# Side-chain changes in a minibinder against a DUF1540 domain-containing protein

The target is a DUF1540 domain-containing protein from Eubacteriales, and the sequence used may be a single domain of it.

Target sequence: MPFLSCSAVKCIYNEDNYCRKGDILVEGNQAQEACETCCSSFREDEGGMTAKNSAGEPSGKIQVDCTACNCRYNENEKCQAGQIAIAGSSACQCRQTECSTFSKE

The site combines strands and loops, and a 90-residue helical minibinder lies across it. All structures and binding outcomes here are computational predictions, with no assay behind them.

Starting binder: GNLGKSKKEKEAERKEAIFALHELFTEFIKFIASLDFEEKASPEALKVKNELIDLLEIHDEYRKKMDALEVDKMIKEFAILLKKLKELMN

Computed backbone of the complex, before any changes:
């Protein structure tokens, strides 16, 4: 399970650059570059009133499913990298996030 | 002025320190993901990489218990090792 550092601070699951969800999906089945990937699990808190709904204890190690089959770390739609970074500090939508660790084979 | 910091000021300092540490984590993660690293890493560079990974894991384990001063100490150690890794790959 990769270590995750997530910069998408507007995501309801983001806690101090960690993800409280415990698993994520990175999409990018035709991606040739990191900017063509995204964290499809991203959720912005647009209501401003929502309490975080995560159950369980947050961890830096999470399950990462990934459709970016052109990434060297993708094996059977799972990320085999030891560590990944999700970018998108200004993201308000999942498409404005990306997996900065993406590396084309 | 008065000594001591409010609970709010201490938490803000902690969050700023955590953000700065994660900027270093991101720099490290992107560096070791590059093709040049994978093709060129010496045994010494791999040893330093593993030391940096150990620091990541310590922070992950203790992140809720670490105050701003403890995070700042890790930033300094992480930054020194990351600079060394980059020099070894140069």
């Amino acid at each position: 399970m990769p270590f995750l550092s997530c910069s998408a601070v507007k995501c309801i699951y983001n806690e101090d650059n960690y993800c409280r969800k415990g698993d994520i999906l990175v999409e990018g089945n035709q991606a040739q570059e990191a900017c063509e990937t995204c964290c499809s699990s991203f959720r912005e808190d647009e209501g401003g009133m929502t309490a975080k709904n995560s159950a369980g204890e947050p961890s830096g190690k999470i399950q990462v499913d990934c459709t970016a089959c052109n990434c060297r770390y993708n094996e059977n739609e799972k990320c085999q990298a030891g560590q990944i970074a999700i970018a998108g500090s200004s993201a308000c939508q999942c498409r404005q996030t990306e997996c900065s660790t993406f590396s084309k084979e | 002025g008065n000594l001591g910091k409010s609970k709010k000021e201490k938490e803000a300092e902690r969050k700023e320190a955590i953000f700065a540490l994660h900027e270093l984590f991101t720099e490290f993660i992107k560096f070791i993901a590059s093709l040049d690293f994978e093709e060129k890493a010496s045994p010494e560079a791999l040893k330093v990489k593993n030391e940096l990974i150990d620091l990541l894991e310590i922070h992950d384990e203790y992140r809720k218990k670490m105050d701003a001063l403890e995070v700042d100490k890790m930033i300094k150690e992480f930054a020194i090792l990351l600079k060394k890794l980059k020099e070894l790959m140069n």

On the target, the strands present Phe3, Ser5, Gln83, Ile84 and Ala85, while the loops contribute Asp16, Tyr18, Pro58, Arg72 and Tyr73, among others. The binder meets them mainly through helices 1 and 3. Each mutant is made from the best design so far, called the baseline, and compared with it.

## 1. I29K

In the I29K mutant, predicted recognition of the target is poorer. Binder Ile29, in helix 1, rests against target Gln83, Ile84, Ala85 and Thr101, whereas the lysine mutant cannot be placed reliably. A charged group is probably costly to bury on this strand surface. Ile29 stays.

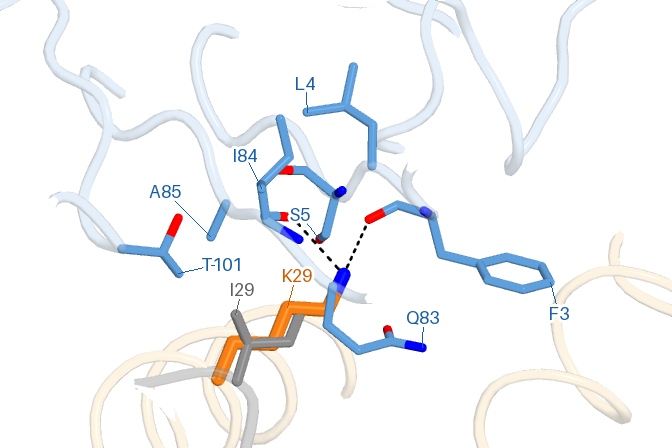
Close-up of I29K, with the old side chain gray, the new one orange and target residues, including Gln83, Ile84 and Ala85, blue. Each close-up shows one of several predicted models, with close polar atoms joined by dashes; the description keeps to bonds found in a majority of the models.

## 2. I29V

Once I29V is in the sequence, affinity is expected to be lower. Valine keeps isoleucine's branching and hydrophobicity but is one carbon smaller, and no clear binding mode emerges. It may fill the space over target Gln83 to Ala85 less completely. The baseline is unchanged.

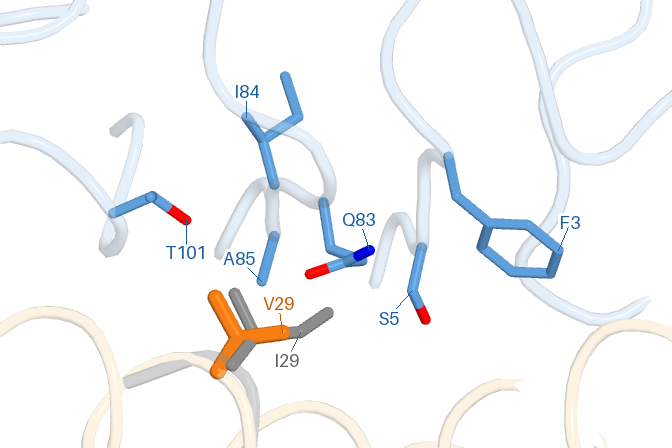
I29V beside target Gln83, Ile84, Ala85 and Thr101.

## 3. R63H

The R63H mutant is predicted to bind more tightly than the baseline. In helix 3, binder Arg63 lies against target Tyr18 and hydrogen-bonds to the backbone of target Pro58. Histidine gives up that bond and packs against both residues, suggesting that a compact ring suits the tyrosine and proline surfaces better than a long, charged chain. R63H is carried forward.

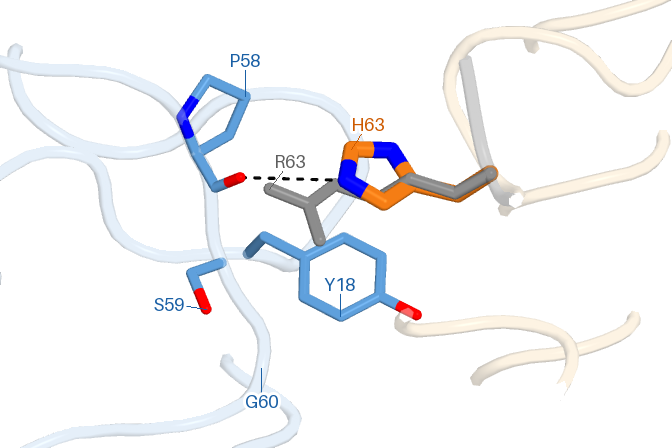
R63H with target Tyr18, Pro58, Ser59 and Gly60.

## 4. H59L

Following H59L, the modelled complex is far less stable. Binder His59, in helix 3, both touches target Tyr18 and hydrogen-bonds to it. Leucine has neither a flat ring nor a polar side chain, which may be why the mutant finds no well-defined position on the target. His59 is retained.

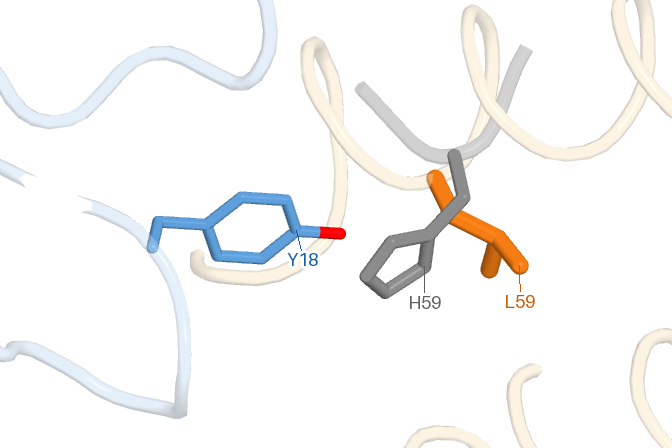
H59L next to target Tyr18.

## 5. K15M

In the K15M mutant, computed recognition of the target is much poorer. Binder Lys15, in helix 1, forms a salt bridge with target Asp16. Methionine is similar in shape but uncharged, and the mutant's placement is uncertain, so the contacts cannot establish whether the missing bridge is responsible. The change is dropped.

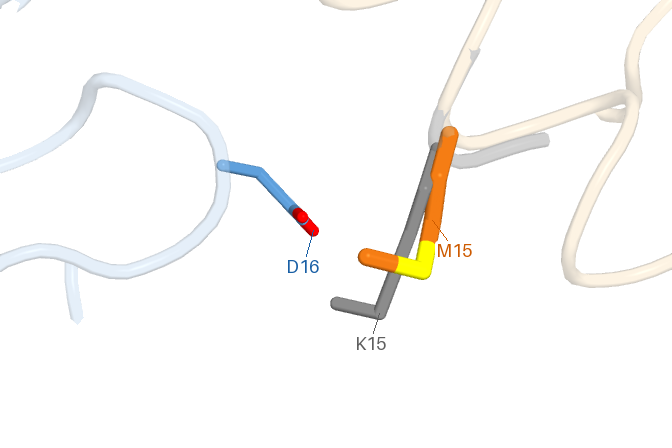
K15M next to target Asp16.

## 6. L56F

With L56F in the sequence, predicted affinity is far lower. Binder Leu56, in helix 3, makes a hydrophobic contact with target Phe3, but phenylalanine yields no dependable arrangement of the complex. A larger, rigid ring plausibly crowds this spot. The baseline stands.

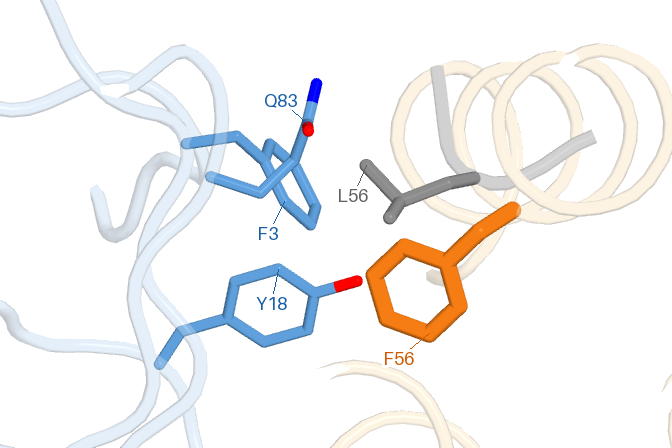
L56F among target Phe3, Tyr18 and Gln83.

## 7. A33L

The A33L mutant is expected to bind much less tightly than the baseline. Binder Ala33, in helix 1, hydrogen-bonds through its backbone to target Tyr73. With leucine the docking is unresolved, perhaps because the added bulk prevents the close approach that a backbone bond requires. Ala33 is kept.

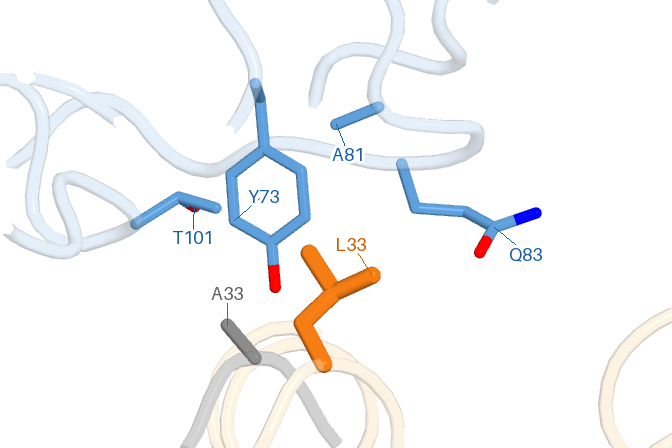
A33L with target Tyr73, Ala81, Gln83 and Thr101.

## 8. H63M

Following H63M, the complex is predicted to be less stable. Binder His63 sits against target Tyr18 and Pro58, and no trustworthy contacts can be assigned to its replacement. Flexible methionine may match those ring surfaces less well than a flat imidazole. His63 remains.

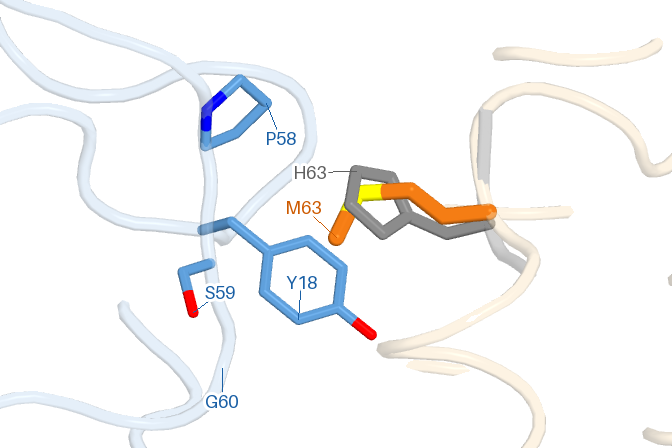
H63M near target Tyr18 and Pro58.

## 9. R14Y

In the R14Y mutant, modelled recognition of the target is far poorer. Binder Arg14, in helix 1, makes a salt bridge with target Asp16, while the tyrosine mutant has no settled orientation. A neutral aromatic ring is probably a weak substitute for a positive charge beside this carboxylate. Arg14 stays.

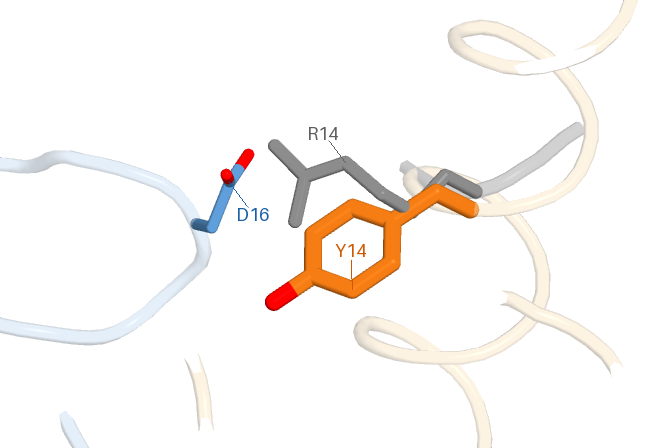
R14Y beside target Asp16.

## 10. H22F

Once H22F is introduced, computed affinity is much lower. Binder His22, in helix 1, nestles against target Ser5, Asn17 and Tyr18 and hydrogen-bonds to the serine. Phenylalanine keeps a ring but lacks the nitrogens that this polar setting appears to need, and no convincing complex results. The change is discarded.

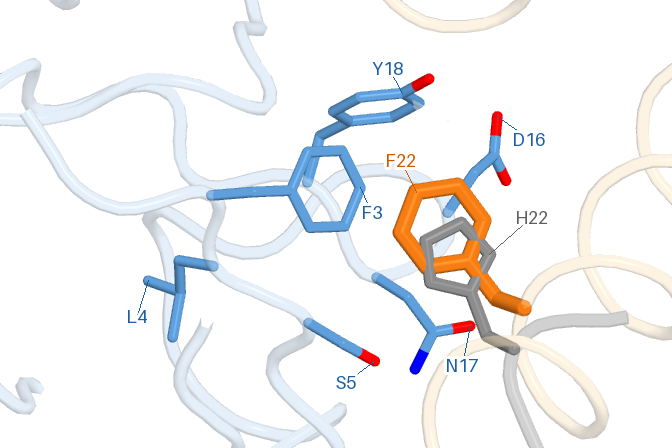
H22F among target Phe3, Ser5, Asn17 and Tyr18.

## 11. I29S

The I29S mutant is predicted to bind far less tightly than the baseline. In this baseline, binder Ile29 touches target Phe3, Gln83, Ile84 and Ala85; with serine the interface is poorly defined. The setback exceeds that with valine, consistent with losing hydrophobic character as well as volume. Ile29 is retained.

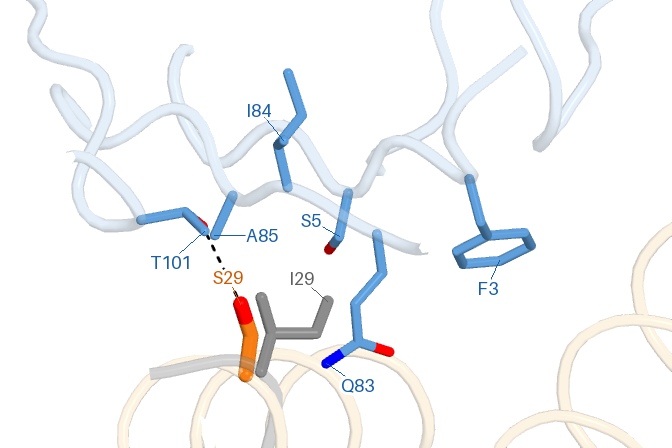
I29S with target Phe3, Gln83, Ile84 and Ala85.

## 12. H63D

Following H63D, the computed complex is much less stable. Aspartate removes the binder ring that rests on target Tyr18 and Pro58, and the binding geometry becomes uncertain. A short carboxylate likely covers these residues poorly and may be repelled by the site's acidic loops. The baseline keeps His63.

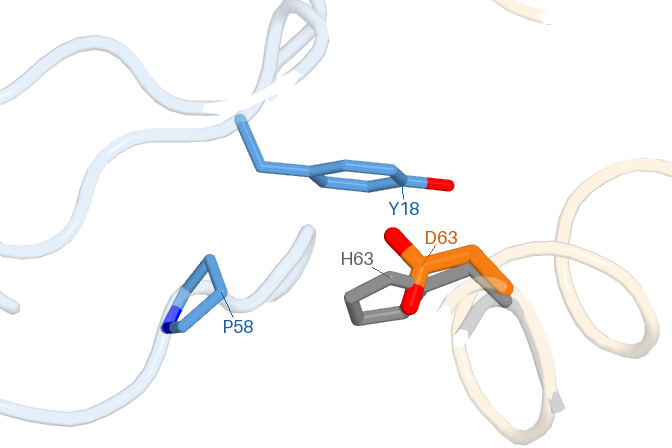
H63D, laid onto the earlier design's pose, with target Tyr18 and Pro58.

## 13. K15Y

In the K15Y mutant, predicted recognition of the target is essentially intact. The salt bridge from binder Lys15 to target Asp16 gives way to a glancing contact, and binder Phe19 gains packing against target Ser89. That bridge therefore seems dispensable, although the contacts do not explain why tyrosine is tolerated and methionine is not. With no clear gain, Lys15 stays.

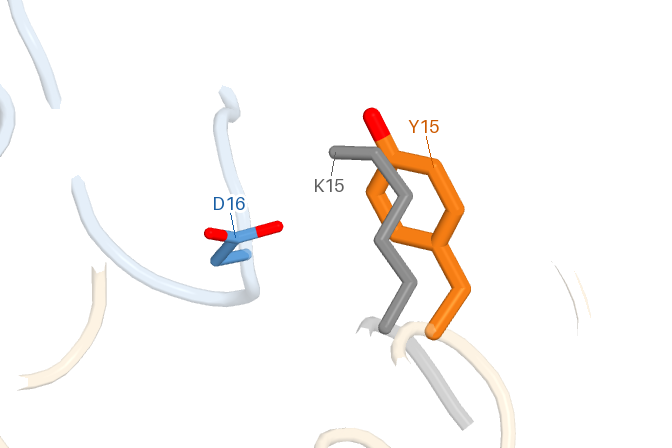
K15Y beside target Asp16.

## 14. R14Q

With R14Q in place, affinity is expected to be far lower. Glutamine can form hydrogen bonds but cannot reproduce the salt bridge from binder Arg14 to target Asp16, and the mutant is not reliably positioned. Both neutral replacements fare badly, which points to a need for arginine's charge, its reach or both. Arg14 is kept.

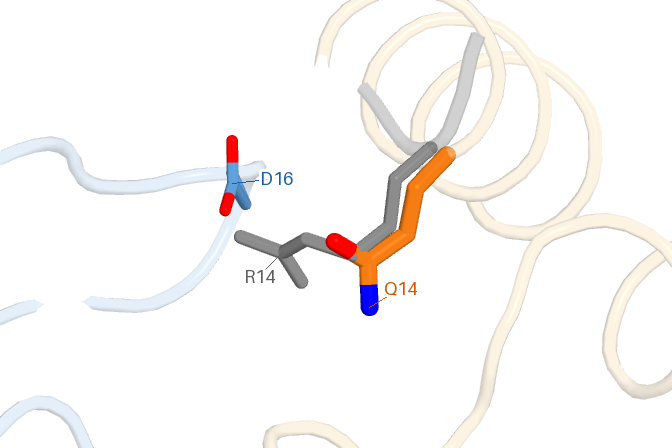
R14Q next to target Asp16.

## 15. L56M

The L56M mutant is predicted to bind far more tightly than the baseline. Binder Met56 contacts target Phe3, as leucine does, and the new interactions appear elsewhere. Binder Phe19 meets target Ser89, binder His22 hydrogen-bonds to target Tyr18, and binder His63 hydrogen-bonds to target Asp16. Unbranched methionine may adapt to the target's ring better than leucine or phenylalanine, letting helices 1 and 3 settle more closely. L56M joins R63H in the baseline.

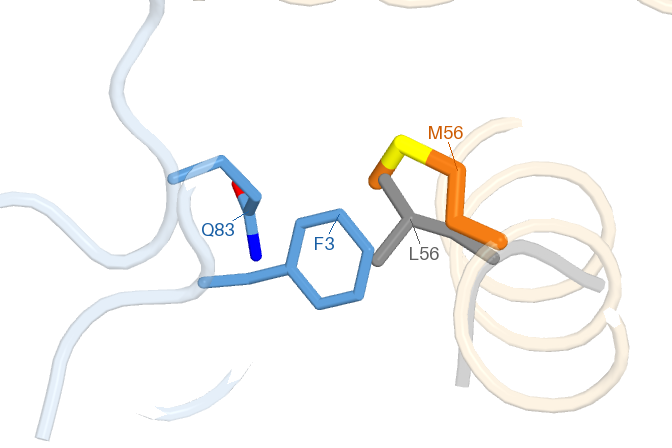
L56M with target Phe3 and Gln83.

## 16. I53F

Following I53F, the modelled complex is less stable. Binder Ile53, in helix 3, lies against target Gln83. Phenylalanine keeps that contact and also reaches target Phe3, but a hydrogen bond from binder Glu38, in helix 2, to target Tyr73 disappears. The ring may shift the binder enough to outweigh the added packing. Ile53 remains.

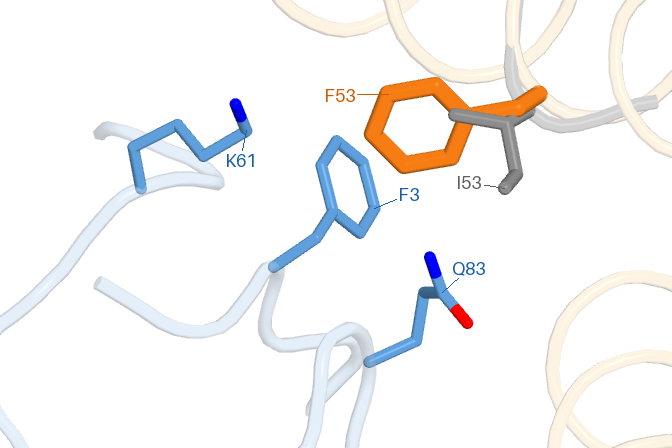
I53F among target Phe3, Lys61 and Gln83.

## 17. I18V

In the I18V mutant, computed recognition of the target is about the same. Binder Ile18, in helix 1, touches target Asp16, and valine preserves the contact. The extra carbon apparently contributes little against this polar loop. The change is not adopted.

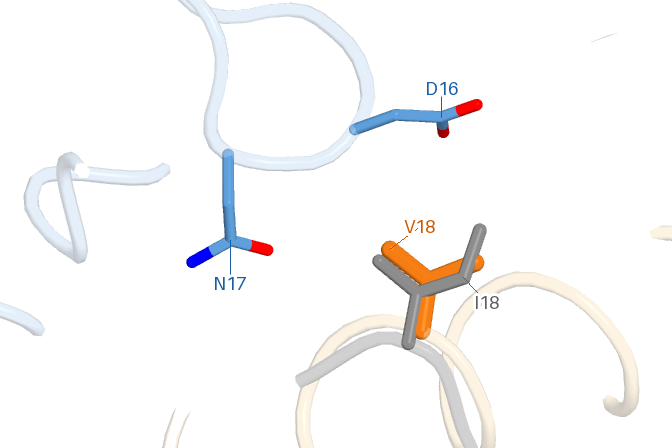
I18V beside target Asp16 and Asn17.

## 18. D60A

Once D60A is in the sequence, predicted affinity is higher. Binder Asp60, in helix 3, lies against target Phe3 and Tyr18 and makes a backbone hydrogen bond to the tyrosine. Alanine preserves these interactions and loses a hydrogen bond to the backbone of target Gly60. Stripping water from a carboxylate beside aromatic rings may cost more than that bond returns, and alanine also favors a helix. D60A is carried forward.

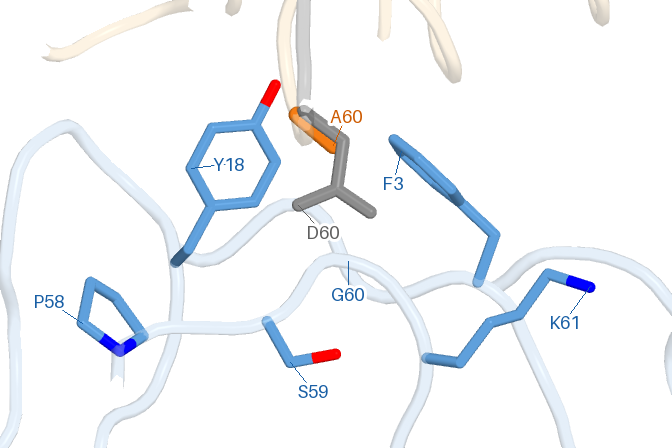
D60A with target Phe3, Tyr18 and Gly60.

## Final design

The best design combines R63H, L56M and D60A. It is predicted to bind far better than the starting binder, and its interface is modelled with confidence.

Final sequence: GNLGKSKKEKEAERKEAIFALHELFTEFIKFIASLDFEEKASPEALKVKNELIDLMEIHAEYHKKMDALEVDKMIKEFAILLKKLKELMN

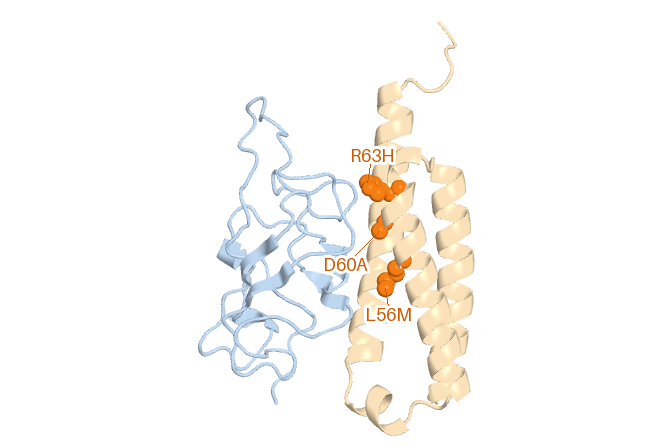
The whole final complex, with the target pale blue, the binder pale orange and the side chains changed by R63H, L56M and D60A as orange spheres.

## What this target wants from a binder

On the target's strands, the predictions favor hydrophobic side chains of closely matched size and shape. Binder position 29 prefers isoleucine to smaller or charged residues against target Gln83 to Ala85. Flexible methionine at binder position 56 suits target Phe3, and isoleucine at position 53 suits target Gln83. Phenylalanine is disfavored at both positions.

Around target Tyr18, the predictions favor histidine at binder positions 22, 59 and 63, probably because it combines ring packing with hydrogen bonding. The nonpolar replacements tried there all lower predicted binding, as does aspartate at 63. Alanine is preferred where the binder's backbone bonds to the target: over leucine at position 33, by target Tyr73, and over aspartate at position 60, by target Tyr18.

Target Asp16 is best served by arginine at binder position 14, where neutral tyrosine and glutamine are strongly disfavored. The neighboring binder positions allow some latitude, since 18 accepts valine and 15 accepts tyrosine, though not methionine. Overall, the predictions argue against adding bulk at close contacts, placing carboxylates against the target's aromatic rings, and removing the polar groups of binder Arg14 and the interface histidines.